# Editing a minibinder against the flagellar protein FlbD

The binder covered two adjoining surfaces of the flagellar protein FlbD from Eubacteriales: a glutamate-rich strand edge, and a helix bearing isoleucines, glutamates and arginines. The first strand of the 90-residue minibinder paired with that edge, and its fourth helix lay against the target helix.

Target sequence: MIYVTRLKGTEFAINSDLIEIMEETPDTVITLTGGNKYVVSESIEVLIERIAEFRRRCRQICKVEEQQNL

Starting binder sequence: SPRVRLILPAKNKRVARRYLAQLREKGGAMAANPEAYAEMYRRMGMSEEFIQLVRDAAQLYRDYEAGRISDIDAAFEMLSIMYKMKKMMS

The two are predicted to dock like this:
């Protein structure tokens, strides 16, 4: 999950694994699996970094679980 | 019509393979000669931030080849690196 911001300033969470497409026109439009679209204030660069950071954290959790034979 | 359009690798294996091919080609070259690439980009006037991205790509390649990172995670990391480099070069 990553947090994103609507143009009016309201934050909400998106499952980043469901994101298929990101476009700047010039606002950022996120398209999810199933075709739902959201307009957000963050740039694609910021969103890519948030997704990458989230996935790094998930890898660290999975690494700990493997060591504990979970 | 959009200025930028990205298809993300989590739901598209073809897109993931494209980023992994870029990682093997460019990351592999950088991993083999990282200081030569750092010096080359420095002479071109690229920032130390850009040069750190070159080192990041080299390290990502080593992690990927060692099996320390999955295909999808490596594709996302390579997408992030390439997007940042592109922004700095434009």
């Amino acid at each position: 999950m990553i947090y994103v911001t609507r143009l009016k300033g309201t934050e909400f969470a998106i499952n980043s694994d469901l994101i298929e497409i990101m476009e700047e026109t010039p606002d950022t439009v996120i398209t999810l699996t199933g075709g739902n679209k959201y307009v957000v204030s963050e740039s694609i660069e910021v969103l890519i970094e948030r997704i990458a950071e989230f996935r790094r954290r998930c890898r660290q959790i999975c690494k700990v679980e493997e060591q504990q034979n979970l | 019509s959009p200025r930028v359009r990205l298809i993300l690798p989590a739901k598209n294996k073809r897109v993931a393979r494209r980023y992994l091919a870029q990682l093997r080609e460019k990351g592999g070259a950088m991993a083999a000669n990282p200081e030569a690439y750092a010096e080359m980009y420095r002479r071109m006037g690229m920032s130390e931030e850009f040069i750190q991205l070159v080192r990041d790509a080299a390290q990502l390649y080593r992690d990927y080849e060692a099996g320390r990172i999955s295909d999808i995670d490596a594709a996302f990391e390579m997408l992030s690196i390439m997007y940042k480099m592109k922004k700095m070069m434009s």

All structures and outcomes came from comparing computational predictions, and none was measured. Each trial applied several edits to the incumbent, the best design up to that point.

## 1. D73->L + L79->K

In the binder's fourth helix, D73 formed salt bridges with target R55 and R59, and L79 rested against target I48. The pair of edits was predicted to be severely damaging. The variant could not be placed reliably, so its contacts were unknown. Removing an acid beside arginines and putting a charge against isoleucine were both plausible causes.

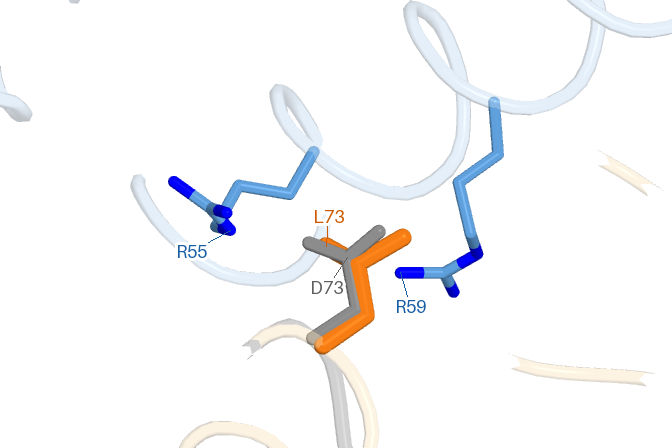
D73->L is shown near target R55 and R59, with the variant laid onto the earlier pose, the old side chain gray, the new one orange and target residues blue. These views use one predicted model apiece and draw its polar contacts as dashes; the discussion ignores those that don't recur across predictions.

## 2. V4->K + Y83->K

Binder V4, in the first strand, paired with the backbone of target E24 and touched I44, while helical Y83 covered target I44, E45 and I48. Computed binding went down sharply. K4 kept the backbone bond but lay against target E24 instead of I44, and K83 made no stable contact. The lysines probably left the nonpolar patch poorly covered.

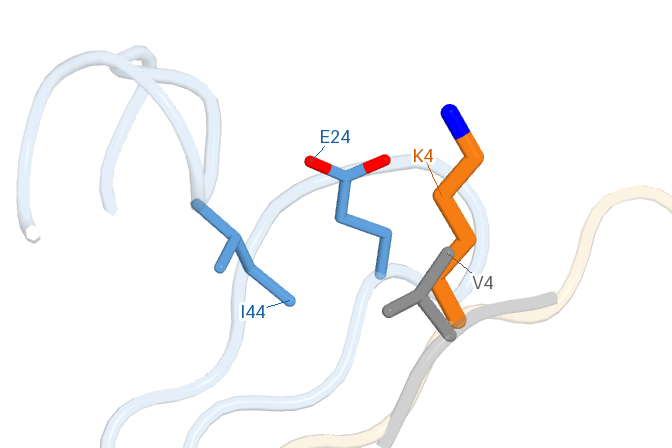
V4->K is shown with target E24 and I44.

## 3. R3->H + Y83->K

Binder strand residue R3 shared a backbone hydrogen bond with target E24, and Y83 lay over target I44, E45 and I48. These edits were predicted to impair binding greatly. H3 hydrogen-bonded to target E23 and touched T25, whereas K83 only grazed target I44. Lysine at 83, shared with trial 2, was the likelier culprit.

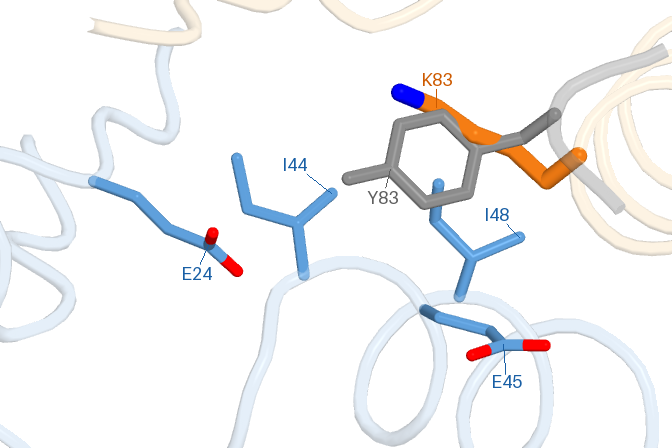
Y83->K is shown with target E24, I44, E45 and I48.

## 4. L6->V + L8->Y

Binder strand residue L6 paired with target M22 and touched I44 and I48; L8, in the following loop, contacted target I19, E20 and M22. A large fall in computed binding followed. Y8 reached target S16 and I51, but neither V6 nor binder L79 retained contact with target I48. The bulky tyrosine may have disturbed nearby packing.

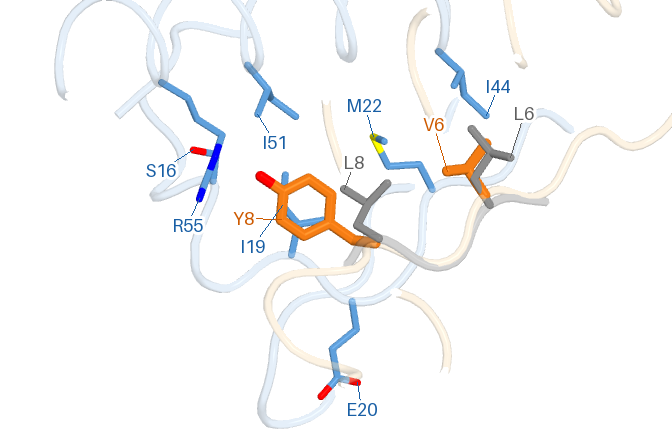
L8->Y and L6->V are shown with target S16, I19, E20, M22, I44, I51 and R55.

## 5. L79->F + Y83->R

Binder L79 and Y83 both met target I48, and Y83 also covered target I44 and E45. The combination was predicted to be damaging. F79 still touched I48, but R83 traded the ring's packing for a salt bridge with target E45, and binder L6 lost I48. The new charge pair apparently did not repay the lost nonpolar contact.

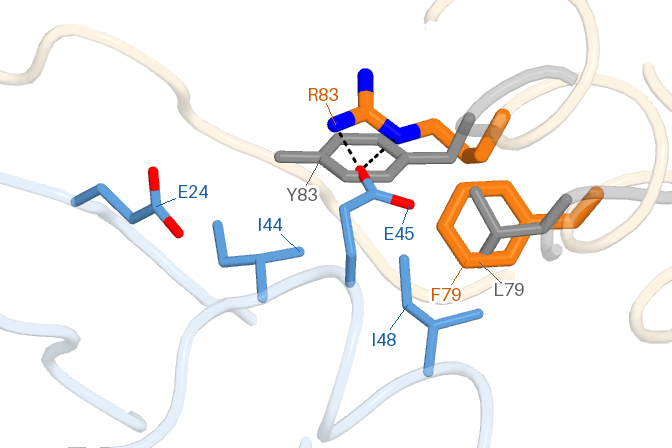
Y83->R and L79->F are shown with target E24, I44, E45 and I48.

## 6. L8->N + K13->P

Binder L8 lay against target I19, E20 and M22, while K13, in the first helix, had no lasting target contact. Computed binding went up, and the variant became the incumbent. N8 kept the backbone bond to target E20 and added hydrogen bonds to the backbone of S16 and I19. Binder K11 gained a bond to target T33, and F76 gained target I48 and A52. Asparagine probably suited the exposed backbone, although proline may have helped by stiffening the binder.

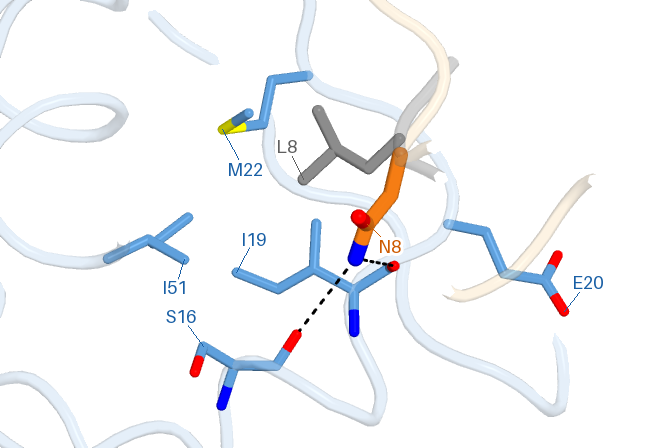
L8->N is shown with target S16, I19, E20, M22 and I51.

## 7. R3->K + F76->L

Binder R3 held target E24 through a backbone bond and a salt bridge, and helical F76 spanned target I48, I51, A52 and R55. The edits were predicted to impair binding. K3 kept only the backbone bond, and L76 reached only target I51 and R55. These losses seemingly outweighed a new hydrogen bond from binder S80 to target E49.

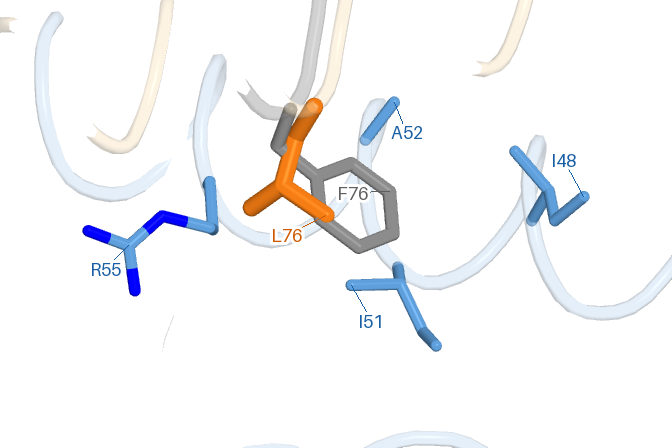
F76->L is shown with target I48, I51, A52 and R55.

## 8. P2->A + I69->Y

Both edits fell in binder loops, where P2 touched target E23 and T25, and I69 touched target R59. Computed binding went down. Y69 preserved its contact, but A2 merely brushed target E24, and binder R3 lost its backbone bond and salt bridge to that residue. The rigid proline may have held the start of the strand in place.

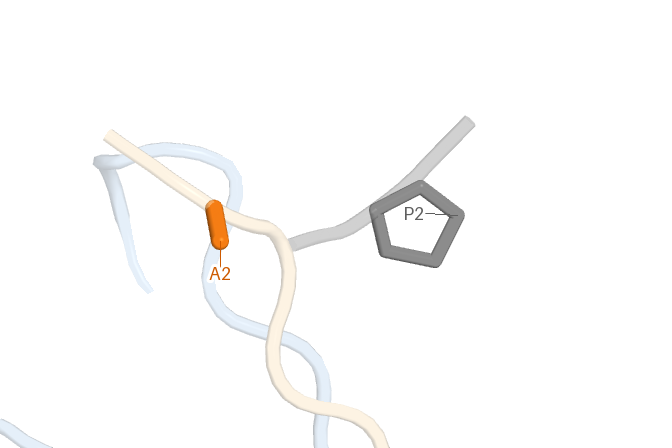
P2->A is shown with the old binder laid onto the new pose and no target residue near enough to draw.

## 9. V4->Y + K11->Y + I72->E

Binder V4 contacted target E24 and I44, loop residue K11 met target E20 and T33, and helical I72 skimmed target R55. Together the edits were predicted to be highly damaging. Y11 spread over target D17 through E20, and E72 remained peripheral. Binder positions 4 and 83 both lost target I44, and N8 lost its bond to target S16, which probably outweighed the added loop contacts.

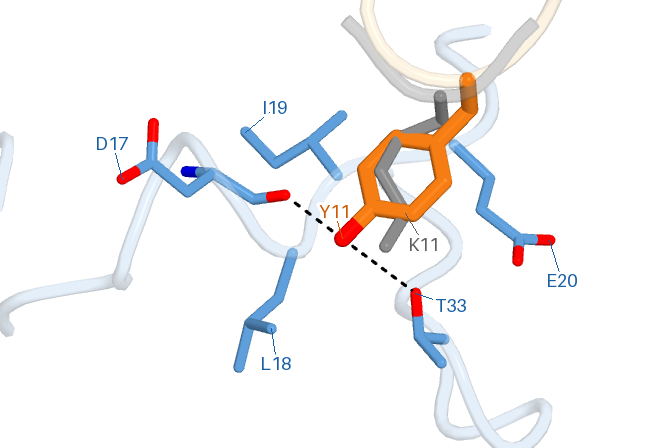
K11->Y is shown with target D17, L18, I19, E20 and T33.

## 10. S1->L + E77->D

The binder's terminal S1 scarcely reached target T25, while helical E77 formed salt bridges with target R56 and R59. The result was a drop in computed binding. L1 found no steady partner, D77 retained both bridges, and binder N8 lost its packing against target E20 amid small gains elsewhere. The contacts did not clearly explain the drop.

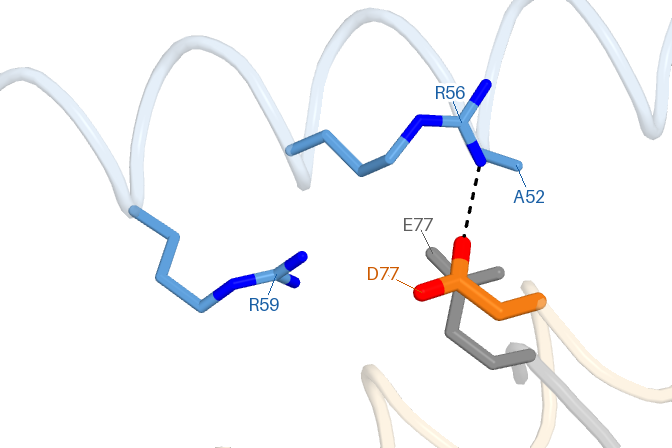
E77->D is shown with target A52, R56 and R59.

## 11. P2->A + K11->F

Binder P2 sat against target E23 and T25; K11 lay along target E20 and hydrogen-bonded to T33. Computed binding went down steeply. A2 made only a glancing contact, F11 covered target D17 through E20 without the T33 bond, and binder R3 lost its salt bridge to target E24. An aromatic ring was probably a poor substitute for lysine on this acidic surface, compounding the loss of proline.

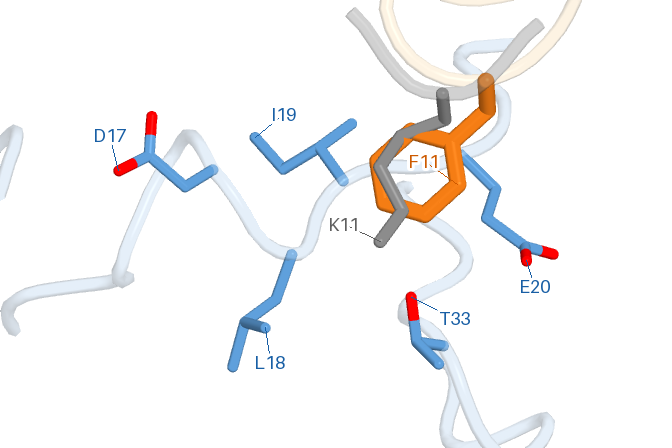
K11->F is shown with target D17, L18, I19, E20 and T33.

## 12. F76->I + S80->L

Binder F76 covered target I48, I51, A52 and R55, whereas S80, a helical turn away, only grazed target I48, E49 and A52. This pair was predicted to be advantageous and was carried forward. I76 kept all but target I48, which L80 now covered along with E49. Leucine likely filled space that serine had left open, with isoleucine fitting beside it.

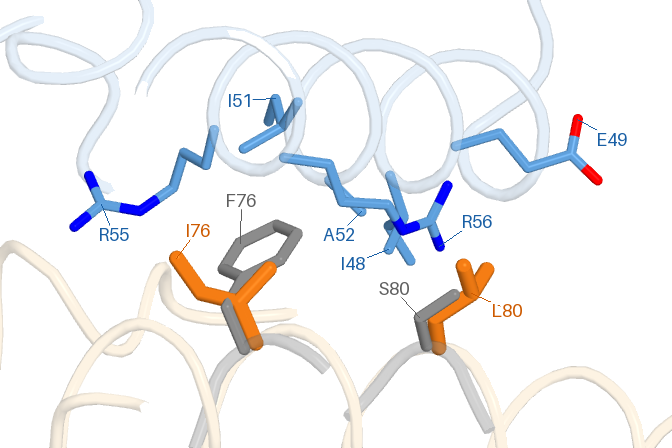
F76->I and S80->L are shown with target I48, E49, I51, A52, R55 and R56.

## 13. L6->M + K11->E

Binder L6 paired with target M22 and touched I44 and I48, and K11 contacted target E20 and T33. The edits were predicted to be damaging. M6 kept those contacts and added packing against target M22. E11 retained the T33 bond but placed a negative charge near target E20, making repulsion the likelier cause.

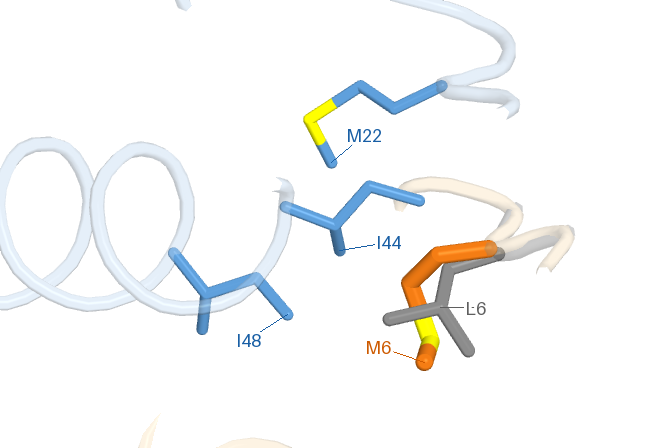
L6->M is shown with target M22, I44 and I48.

## 14. R5->Q + I69->W + E77->S

Binder strand residue R5 touched target I21 and formed a salt bridge with E23; I69 touched target R59, and E77 bridged target R56 and R59. The trio was predicted to impair binding severely. Q5 replaced its bridge with a hydrogen bond, W69 stayed on R59, and S77 lost steady contact. Removing charge pairs from both halves of the interface probably accounted for the decline.

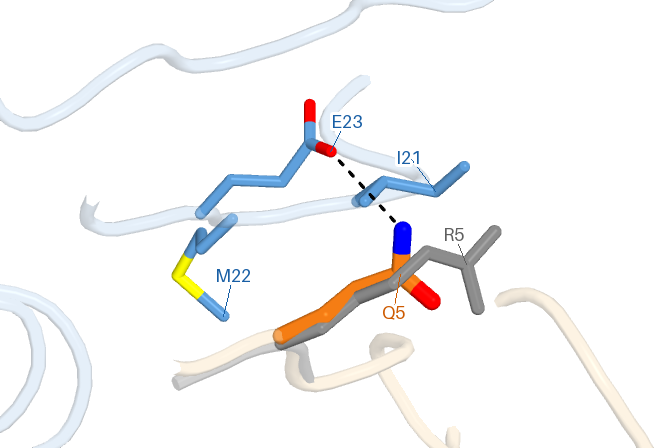
R5->Q is shown with target I21, M22 and E23.

## 15. D73->E + I76->L + L80->W

Along the binder's fourth helix, D73 bridged target R55 and R59, I76 met target I51, A52 and R55, and L80 covered target I48 and E49. Computed binding went far down. W80 kept its partners, but E73 lost target R55, L76 lost target A52, and binder E77 lost its bridge to target R59. The large tryptophan may have nudged the helices apart.

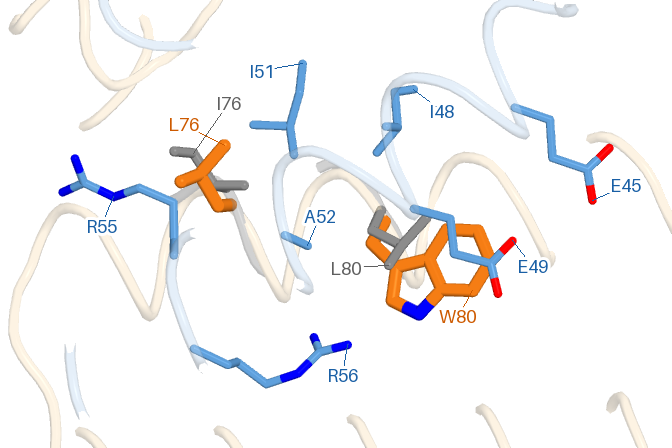
L80->W and I76->L are shown with target E45, I48, E49, I51, A52, R55 and R56.

## 16. L6->V + D56->N + Y83->F

Binder L6 and Y83 both touched target I44 and I48, while binder D56, in the third helix, had no stable target contact. The edits were predicted to improve binding, and all three entered the incumbent. V6 added packing against target M22 and, unlike in trial 4, kept I48. F83 retained the tyrosine's contacts. Valine's preference for strands and a less polar ring may both have helped, though no edit was tested alone.

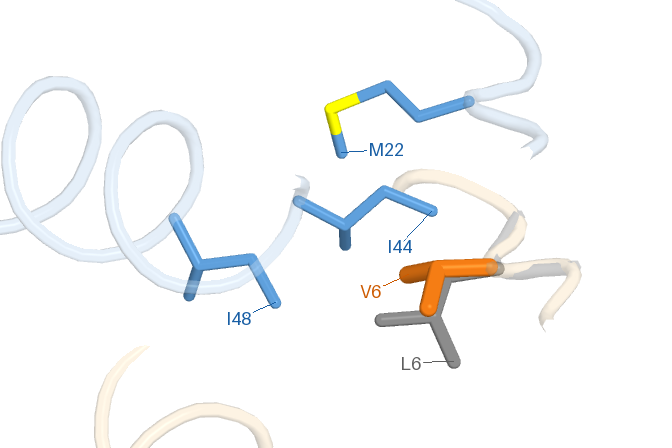
L6->V is shown with target M22, I44 and I48.

## 17. R5->M + F83->R

Binder R5 formed a salt bridge with target E23, and F83 covered target I44, E45 and I48. Computed binding went down. M5 still lay against target I21 and E23 but lacked the bridge, and R83 only skimmed the ring's former partners. Both the lost charge pair and the lost aromatic packing probably contributed.

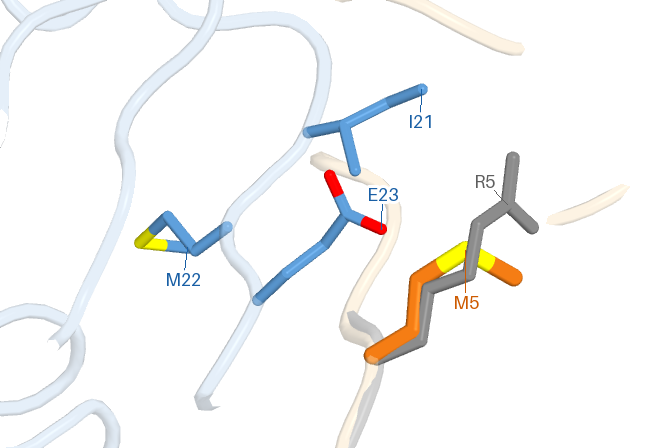
R5->M is shown with target I21, M22 and E23.

## 18. E77->L + L79->V

Binder E77 paired with target R56 and R59, and L79 touched target I48. The pair was predicted to impair binding. L77 only brushed target A52. V79 kept its contact, but binder I69 lost target R59 and F83 lost target I48. As in trial 14, the arginines appeared to favor an acidic partner at binder position 77.

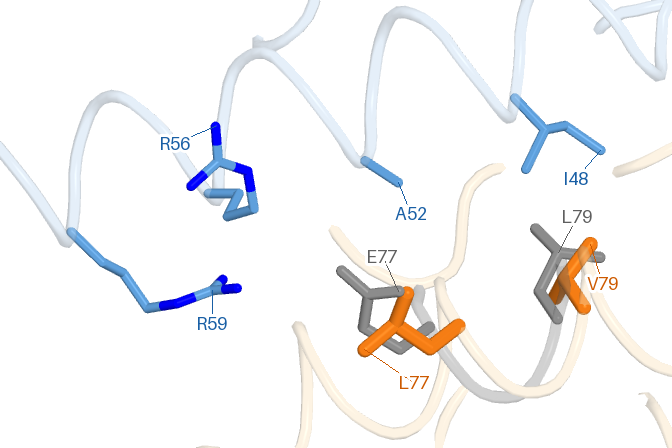
E77->L and L79->V are shown with target I48, A52, R56 and R59.

## The resulting design and the target's preferences

The best design came from trial 16 and carried L6->V + L8->N + K13->P + D56->N + F76->I + S80->L + Y83->F. Its computed binding was far above that of the starting design.

Final binder sequence: SPRVRVINPAKNPRVARRYLAQLREKGGAMAANPEAYAEMYRRMGMSEEFIQLVRNAAQLYRDYEAGRISDIDAAIEMLLIMFKMKKMMS

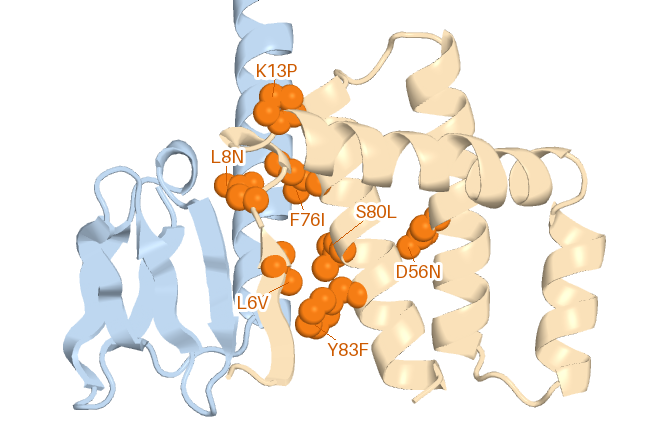
The whole final complex is shown with the target pale blue, the binder pale orange and the side chains that differ from the start as orange spheres.

Because edits always came in groups, the preferences at single positions remained inferences. Along the target's strand edge, the predictions favored backbone pairing through binder positions 3, 4, 6 and 8, preceded by proline at 2. They favored compact nonpolar side chains at 4 and 6 against target I44, asparagine at 8 to bond with the target backbone, and positive charges at 5 and 11 beside target E23 and E20.

Along the target helix, the predictions favored a nonpolar face of binder I76, L79, L80 and F83 over target I44, I48, I51 and A52. Complementary charges flanked that face: binder D73 and E77 met target R55, R56 and R59, and binder K84 and K87 met target E49 and E45.

The predictions disfavored variants with charges at binder positions 4, 79 or 83, aromatic or acidic residues at 11, neutral residues at 5, 73 or 77, or bulky rings at 4, 8 or 80. Even conservative edits, such as leucine at 76 or aspartate at 77, appeared only in variants with lower computed binding, suggesting that side-chain shape and reach mattered alongside chemistry.